Student: How does a helical minibinder cover a site where greasy patches lie among charged side chains and exposed loop backbone? The target is a nitroreductase family deazaflavin-dependent oxidoreductase from Actinomycetota.

Target sequence: MHHCSASSEGVAVHGLTREQTLAVNANVIETFRANGGEMPEGHPLHGNPTLLVTMSGARSGRTLTSPLSYTPDDDAFIVMASAGGSPTLPAWAHNLRANPEVILEVGAETFPAHAEETVGSDRDRAFELMTNSLPRFADYQASVERLIPLFRLHRR

Starting binder: MSEEEEKILKEVFELLKSLSPETFQEVADKLLKSHEKGLKDPKKFLENPAVKKLLKELKDEKDPEIRKMLANDLIIIIFEMAQNSIEE

A model of the two together, with the target as the first chain:
């Protein structure tokens, strides 16, 4: 399998336009809410631990909701800003850095939360928890040179 | 792109067509069109190590139920790639 291009530019989202990205997120959000925070049997995300995070946009201040894969850590929730192995930091991570007070929907519960970016040995522990639960996230980290941030989302 | 890579890409695109009617069907159609035109999107997708790992497994797997599971795993990767939302 050879890379057939000498391209070394920054990475675009792999085959998804802005409209397609918004449509994927809208489908997941609608399904999540219609089913009490679970993806129904037959949905491709069935069995994938998914939460919704509602944030303020770092530039716009608009209310934005993103569905994210997560792993629990006691009372908190770990999310990883991998964007499926993109070399570019996803917008939701920029939003969490700028505006860490968020609303989470986990299962049927909705509650305020605080996003803490993990660093140092705490990141190592969060990464271990995330990759033990969802092994594909180790592959995402391996696919990029950037150290992918992990956030711990704390109930308020 | 090698003949083997092209076959794998076609199989991935066919599996992706079994996604939800609006979002995943459109993504599958886009990936297929990009492949036919030699556009950059399929190459970036194929360079992702998580995708490469699943394509290798899918290439060798003949059990239809396991192939379905592998296709679902690719869909999950696409969902996570979609989390690179446009800044507001």
């Amino acid at each position: 399998m050879h890379h057939c291009s000498a391209s070394s530019e920054g990475v675009a989202v792999h085959g998804l336009t802005r409209e397609q990205t918004l449509a994927v997120n809208a489908n997941v959000i609608e399904t999540f809410r219609a089913n009490g925070g679970e993806m129904p049997e037959g949905h491709p995300l069935h069995g994938n631990p998914t939460l919704l995070v509602t944030m303020s946009g770092a530039r716009s201040g608009r209310t934005l909701t993103s569905p994210l894969s997560y792993t629990p850590d006691d009372d908190a929730f770990i999310v990883m800003a991998s964007a499926g192995g993109s070399p570019t930091l996803p917008a939701w991570a920029h939003n969490l850095r700028a505006n860490p007070e968020v609303i989470l929907e986990v299962g049927a519960e909705t509650f305020p939360a605080h996003a803490e970016e993990t660093v140092g040995s705490d990141r190592d522990r969060a990464f271990e928890l995330m990759t033990n639960s969802l092994p594909r996230f180790a592959d995402y980290q391996a696919s990029v040179e950037r150290l992918i941030p992990l956030f711990r989302l704390h109930r308020r | 792109m090698s003949e083997e890579e092209e076959k794998i890409l076609k199989e991935v695109f066919e599996l992706l067509k079994s996604l939800s009617p609006e979002t995943f069907q459109e993504v599958a159609d886009k990936l297929l069109k990009s492949h036919e035109k030699g556009l950059k999107d399929p190459k970036k997708f194929l360079e992702n190590p998580a995708v490469k790992k699943l394509l290798k497994e899918l290439k060798d797997e003949k059990d239809p139920e396991i192939r379905k599971m592998l296709a679902n795993d690719l869909i999950i990767i696409i969902f996570e790639m979609a989390q690179n939302s446009i800044e507001e």

Tutor: It has to bury nonpolar surface while finding partners for the polar groups it takes out of water. All structures and outcomes here are predictions, with no measured affinities behind them. Each design is compared with the template, the best binder so far.

Student: What does K44T + N48Q + I77W do?

Tutor: Predicted binding is about unchanged, so the starting binder remains the template. In helix 5, Trp77 keeps isoleucine's contact with target Tyr140 and adds a hydrogen bond to the backbone of target Gly84. However, Gln48 loses the bond Asn48 makes to that same glycine, so the two may cancel. Thr44 only grazes the target.

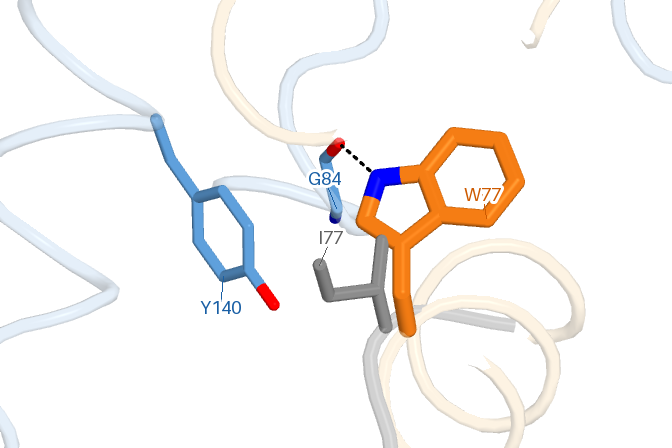
I77W beside target Gly84 and Tyr140, with the old side chain gray, the new one orange and target residues blue. Throughout, dashed lines are the polar contacts of just the one model drawn; some don't hold up in repeat predictions, and the text doesn't count them.

Student: And E5D + K43H + I78F + I86V?

Tutor: The calculation has no real preference, and the template stays. Phe78 rests more fully on target Leu16 than isoleucine does, but Val86 gives up contact with target Arg18 as the binder shifts. Asp5 and His43 contribute little contact.

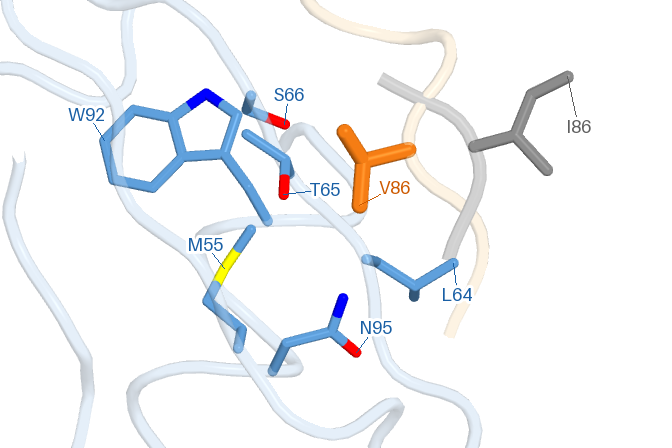
I86V near target Leu64, Trp92 and Asn95, with the old binder overlaid on the new pose.

Student: What about L31Y + I76V?

Tutor: It is predicted to bind about equally and is set aside. Val76 reaches target Leu45 and Arg136 just as isoleucine does, suggesting that the extra carbon is dispensable. Binder position 31 merely brushes the target with either side chain.

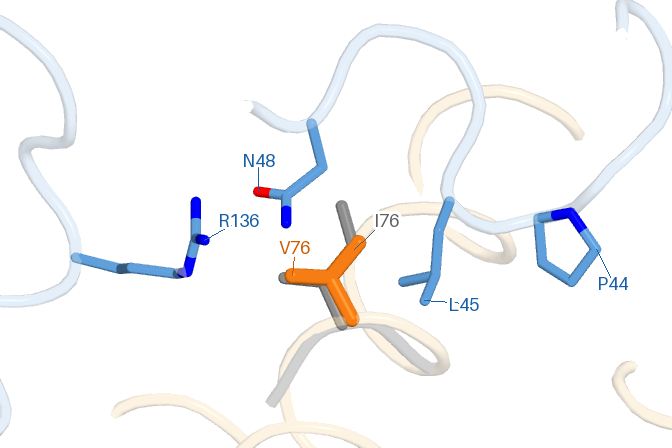
I76V among target Pro44, Leu45, Asn48 and Arg136.

Student: How does F24H + E88D fare?

Tutor: This pair is predicted to boost binding and is carried forward. At the binder's tip, Glu88 forms a salt bridge with target Arg62. The shorter Asp88 instead hydrogen-bonds to the backbone of target Ala58, Arg59 and Ser60, and to that serine's side chain. Such a loop can cradle a carboxylate, which may explain the gain. His24 keeps target Pro44 but loses target Val24, and its share can't be separated.

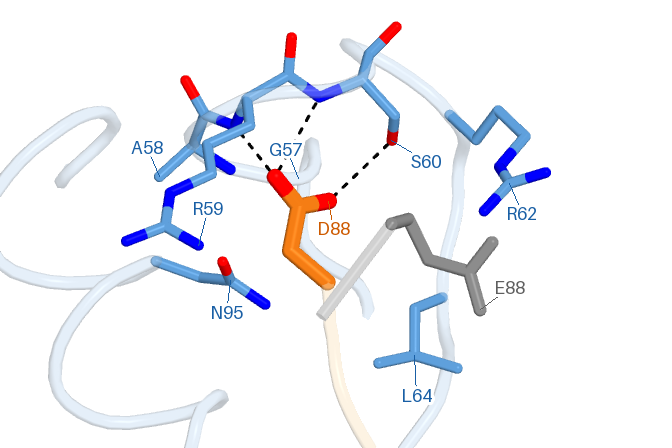
E88D beside the target segment from Gly57 to Ser60, with Arg62 nearby.

Student: What happens with F13E + M81I + I86F?

Tutor: That design is predicted to bind worse, so it is dropped. Binder Phe13 lies against target Leu16 and Gln20, whereas Glu13 finds no lasting partner. Phe86 leaves target Thr21 and Leu22 for Thr65 and Ser66. These losses plausibly outweigh the new contacts of Ile81 with target His14 and Leu16.

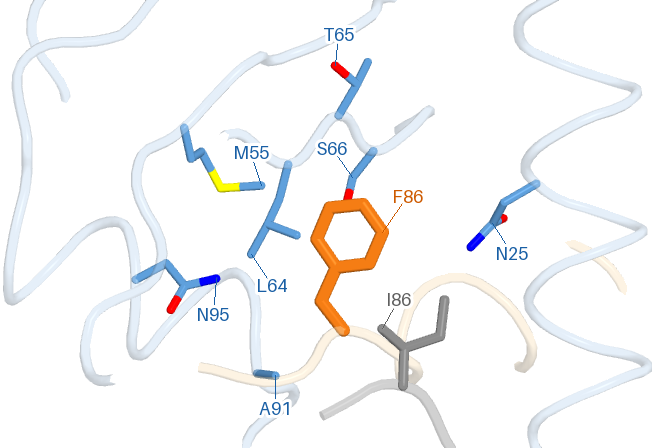
I86F near target Leu64, Thr65 and Ser66.

Student: And H24L + M81L + N84D + E87D?

Tutor: It is disfavored by the calculation, and the template stands. Leu24 loses touch with target Pro44, and Asp84 lacks asparagine's hydrogen bonds to target Ser86 and Thr88, perhaps because a carboxylate cannot donate any. Leu81 adds target His14, and Asp87 gains salt bridges with target Arg18, Arg59 and Arg62, yet these don't rescue the combination.

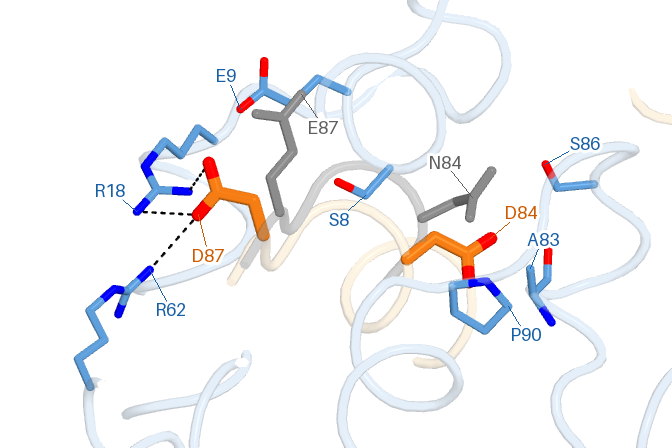
N84D and E87D with target Arg18, Arg62, Ala83 and Ser86.

Student: What does F79W + S85N + E87K give?

Tutor: A design predicted to bind better, which becomes the template. Like phenylalanine, Trp79 sits on target Leu45 and Pro67, but its ring NH also allows a hydrogen bond to target Asn25. That seems to suit a greasy patch with a polar rim. Asn85 keeps serine's bond to target Thr21 and moves a backbone bond from target Thr17 to Leu16. Lys87 hardly engages. No single substitution can claim the credit.

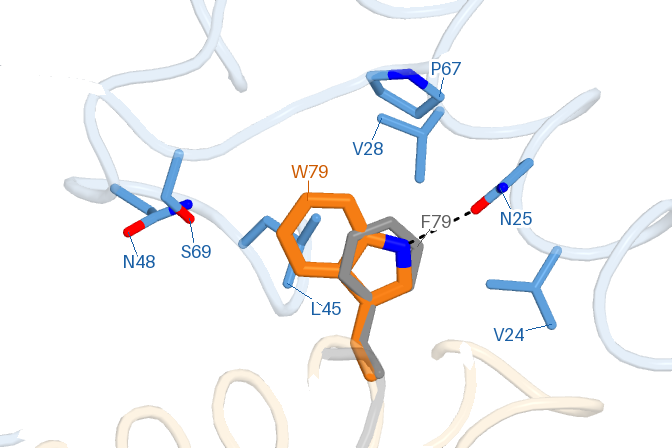
F79W among target Val24, Asn25, Leu45 and Pro67.

Student: How about L19Y + H24F?

Tutor: The calculation favors it, and both substitutions are kept. His24 only skims target Pro44 in the template, while the restored phenylalanine spreads across target Val24, Asn27, His43, Pro44 and Leu45. Tyr19 reaches target Gly42, where leucine has no stable contact. The aromatic rings probably cover this region more completely, which also hints that the earlier gain comes from Asp88.

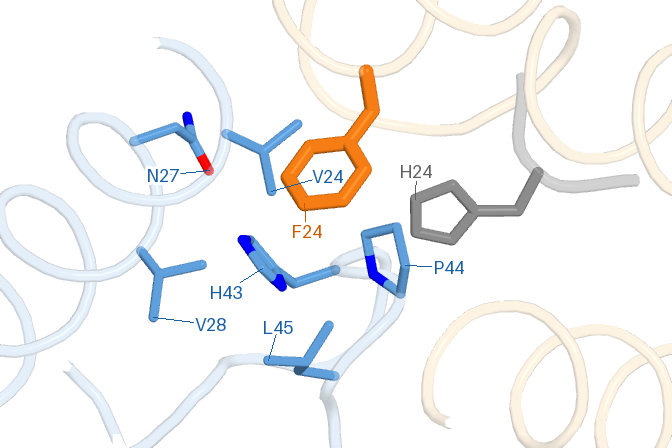
H24F near target Val24, His43, Pro44 and Leu45, with the old binder overlaid on the new pose.

Student: What is the verdict on K40I + P42T + F45L?

Tutor: These helix 3 substitutions are predicted to boost binding and join the template. Their own contacts don't explain why: Ile40 just grazes target Ala12, and binder positions 42 and 45 both lose target His14. The effect may be indirect, since binder Leu31 now settles on target Gly15 and Leu16, and binder Lys44 on target His14.

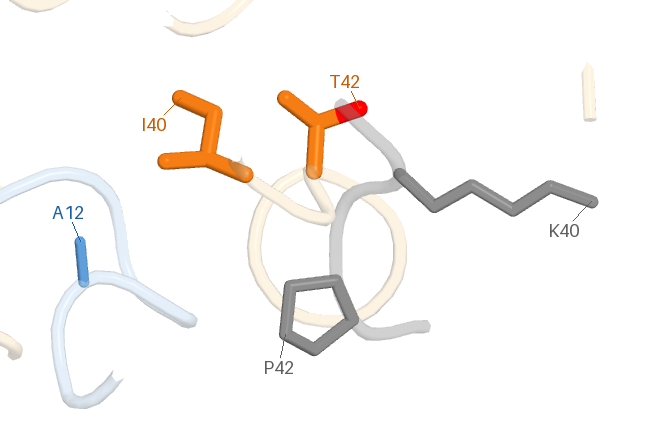
P42T and K40I with target Ala12, the old binder overlaid on the new pose.

Student: And P21V + A50N + I75F?

Tutor: Predicted binding hardly moves, so the template is retained. Val21 trades proline's contact with target Pro44 for a backbone hydrogen bond with target Gly42. Asn50 bonds to target Ser143, and Phe75 adds target Val24. Losses at binder Ser20 and Thr23 may offset these gains.

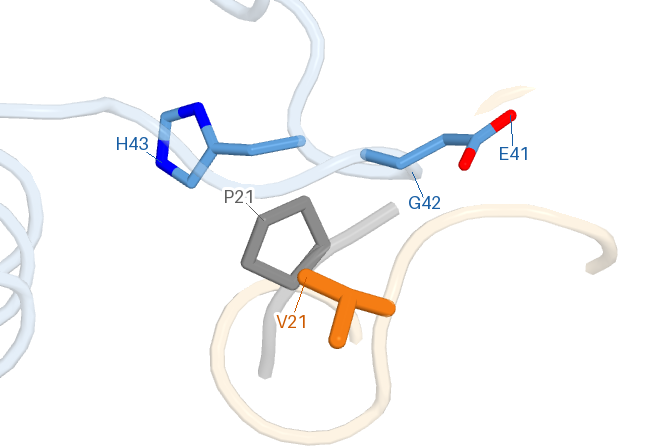
P21V beside target Glu41, Gly42 and His43, with the old binder overlaid on the new pose.

Student: What comes of V27Y + N72L?

Tutor: The pair is predicted to diminish binding sharply and is rejected. In helix 2, Val27 fits against target Leu16 and Gln20, and tyrosine keeps only the leucine. Position 72 touches target Pro44 either way, but binder Leu16, Ser20 and Pro21 lose contacts with that loop. The bulky ring may disturb how the binder sits, though N72L could contribute.

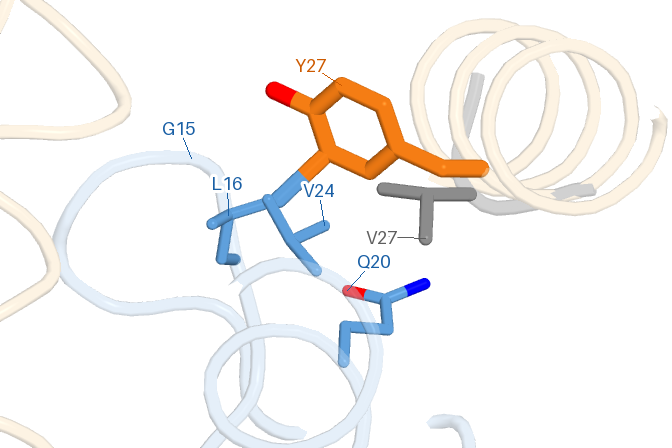
V27Y near target Gly15, Leu16, Gln20 and Val24.

Student: How does P21V + L39E + D41N + A50N do?

Tutor: It is favored by the calculation, and all four carry forward. Asp41 scarcely meets target Val13, whereas Asn41 lies along target Ala12, Val13 and Gly15 and hydrogen-bonds to the glycine's backbone. Asn50 keeps alanine's contact with target Asp139 while adding target Tyr140 and a bond to Ser143. Val21 holds target His43, and Glu39 has no steady partner. Since P21V and A50N also appear in a design with no gain, Asn41 is the likeliest contributor, though it isn't isolated.

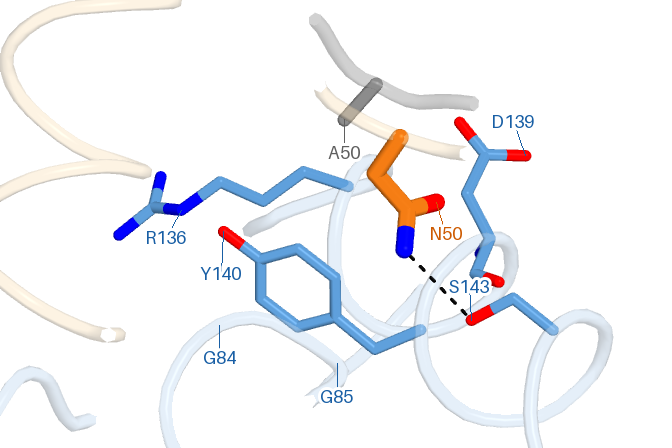
A50N beside target Asp139, Tyr140 and Ser143.

Student: What about V27F + N85W?

Tutor: That one is predicted to bind far worse and is discarded. Trp85 touches target Leu16 but forfeits asparagine's hydrogen bonds to that residue's backbone and to target Thr21. Phe27 loses target Gln20, as tyrosine does, and contacts with the target loop from Gly42 to Pro44 again fall away. Either substitution could be responsible.

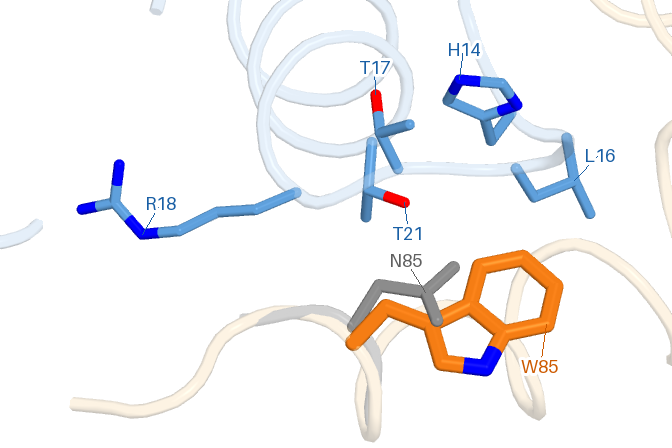
N85W among target Leu16, Thr17, Arg18 and Thr21.

Student: And I77Y + M81I?

Tutor: The calculation rates it level with the template, which stays. Like tryptophan earlier, Tyr77 keeps target Tyr140 and bonds to the backbone of target Gly84, while Ile81 adds target His14. Meanwhile, binder Pro49 and Asn50 lose packing nearby, so this looks like an even trade.

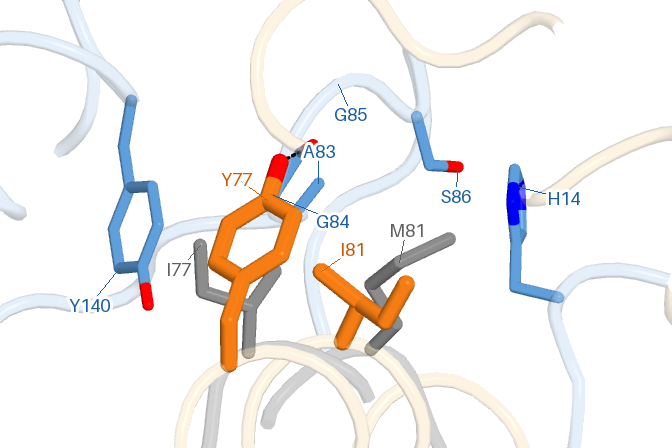
M81I and I77Y with target His14, Gly84 and Tyr140.

Student: What does L31F + N50L + I86E + D88G do?

Tutor: It is strongly disfavored by the calculation and isn't kept. Leu50 cannot hydrogen-bond to target Ser143, and Phe31 loses target Gly15. Glu86 puts a charge where isoleucine rests on target Thr21 and Leu22, and that packing fades. Gly88 holds target Ser60 through backbone alone. Binder Lys53 also loses its salt bridge to target Asp139, so several losses probably add up.

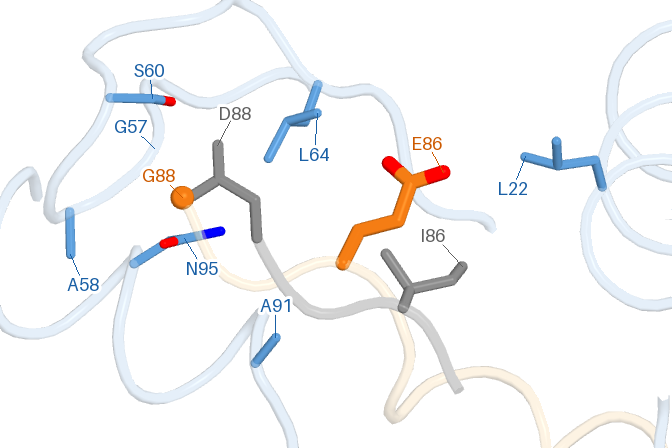
D88G and I86E near target Leu22, Ser60 and Ala91.

Student: Which design comes out best overall?

Tutor: The template that incorporates P21V + L39E + D41N + A50N. It is predicted to bind far better than the starting binder, and its interface is modelled with confidence.

Its sequence: MSEEEEKILKEVFELLKSYSVETFQEVADKLLKSHEKGEINTKKLLENPNVKKLLKELKDEKDPEIRKMLANDLIIIIWEMAQNNIKD

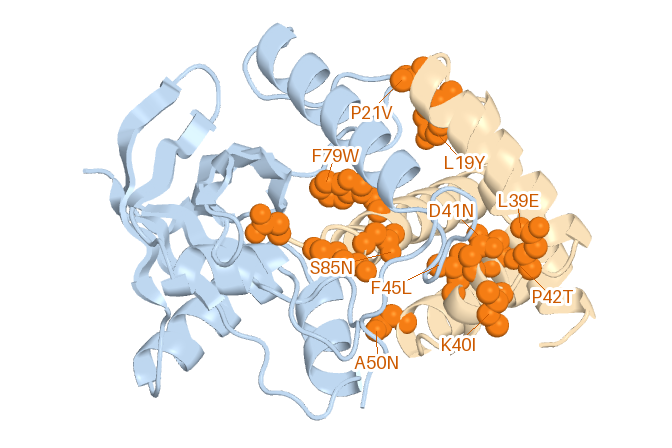
The final complex, with the target pale blue, the binder pale orange and side chains that differ from the start as orange spheres.

Student: So what does this target want from a binder?

Tutor: The substitutions come in groups, so individual preferences are inferences. The predictions favor aromatic rings at binder positions 19 and 24 over the target's Pro44 loop, and tryptophan at 79, where packing meets a hydrogen bond to target Asn25. They favor aliphatic Val27 and Leu31 on target Leu16, and Ile86 on target Thr21 and Leu22.

Around these, they favor short polar side chains: asparagines at 41, 50, 84 and 85 and aspartate at 88, bonding to target backbone and hydroxyl groups. Binder Glu80 and Lys53, never varied, pair with target Arg136 and Asp139, respectively.

The disfavored designs suggest avoiding aromatic bulk at 27, phenylalanine or glutamate at 86, and replacements that remove the hydrogen bonds at 50, 84 or 85. Designs with larger rings at 77 or extra salt bridges at 87 show no predicted advantage.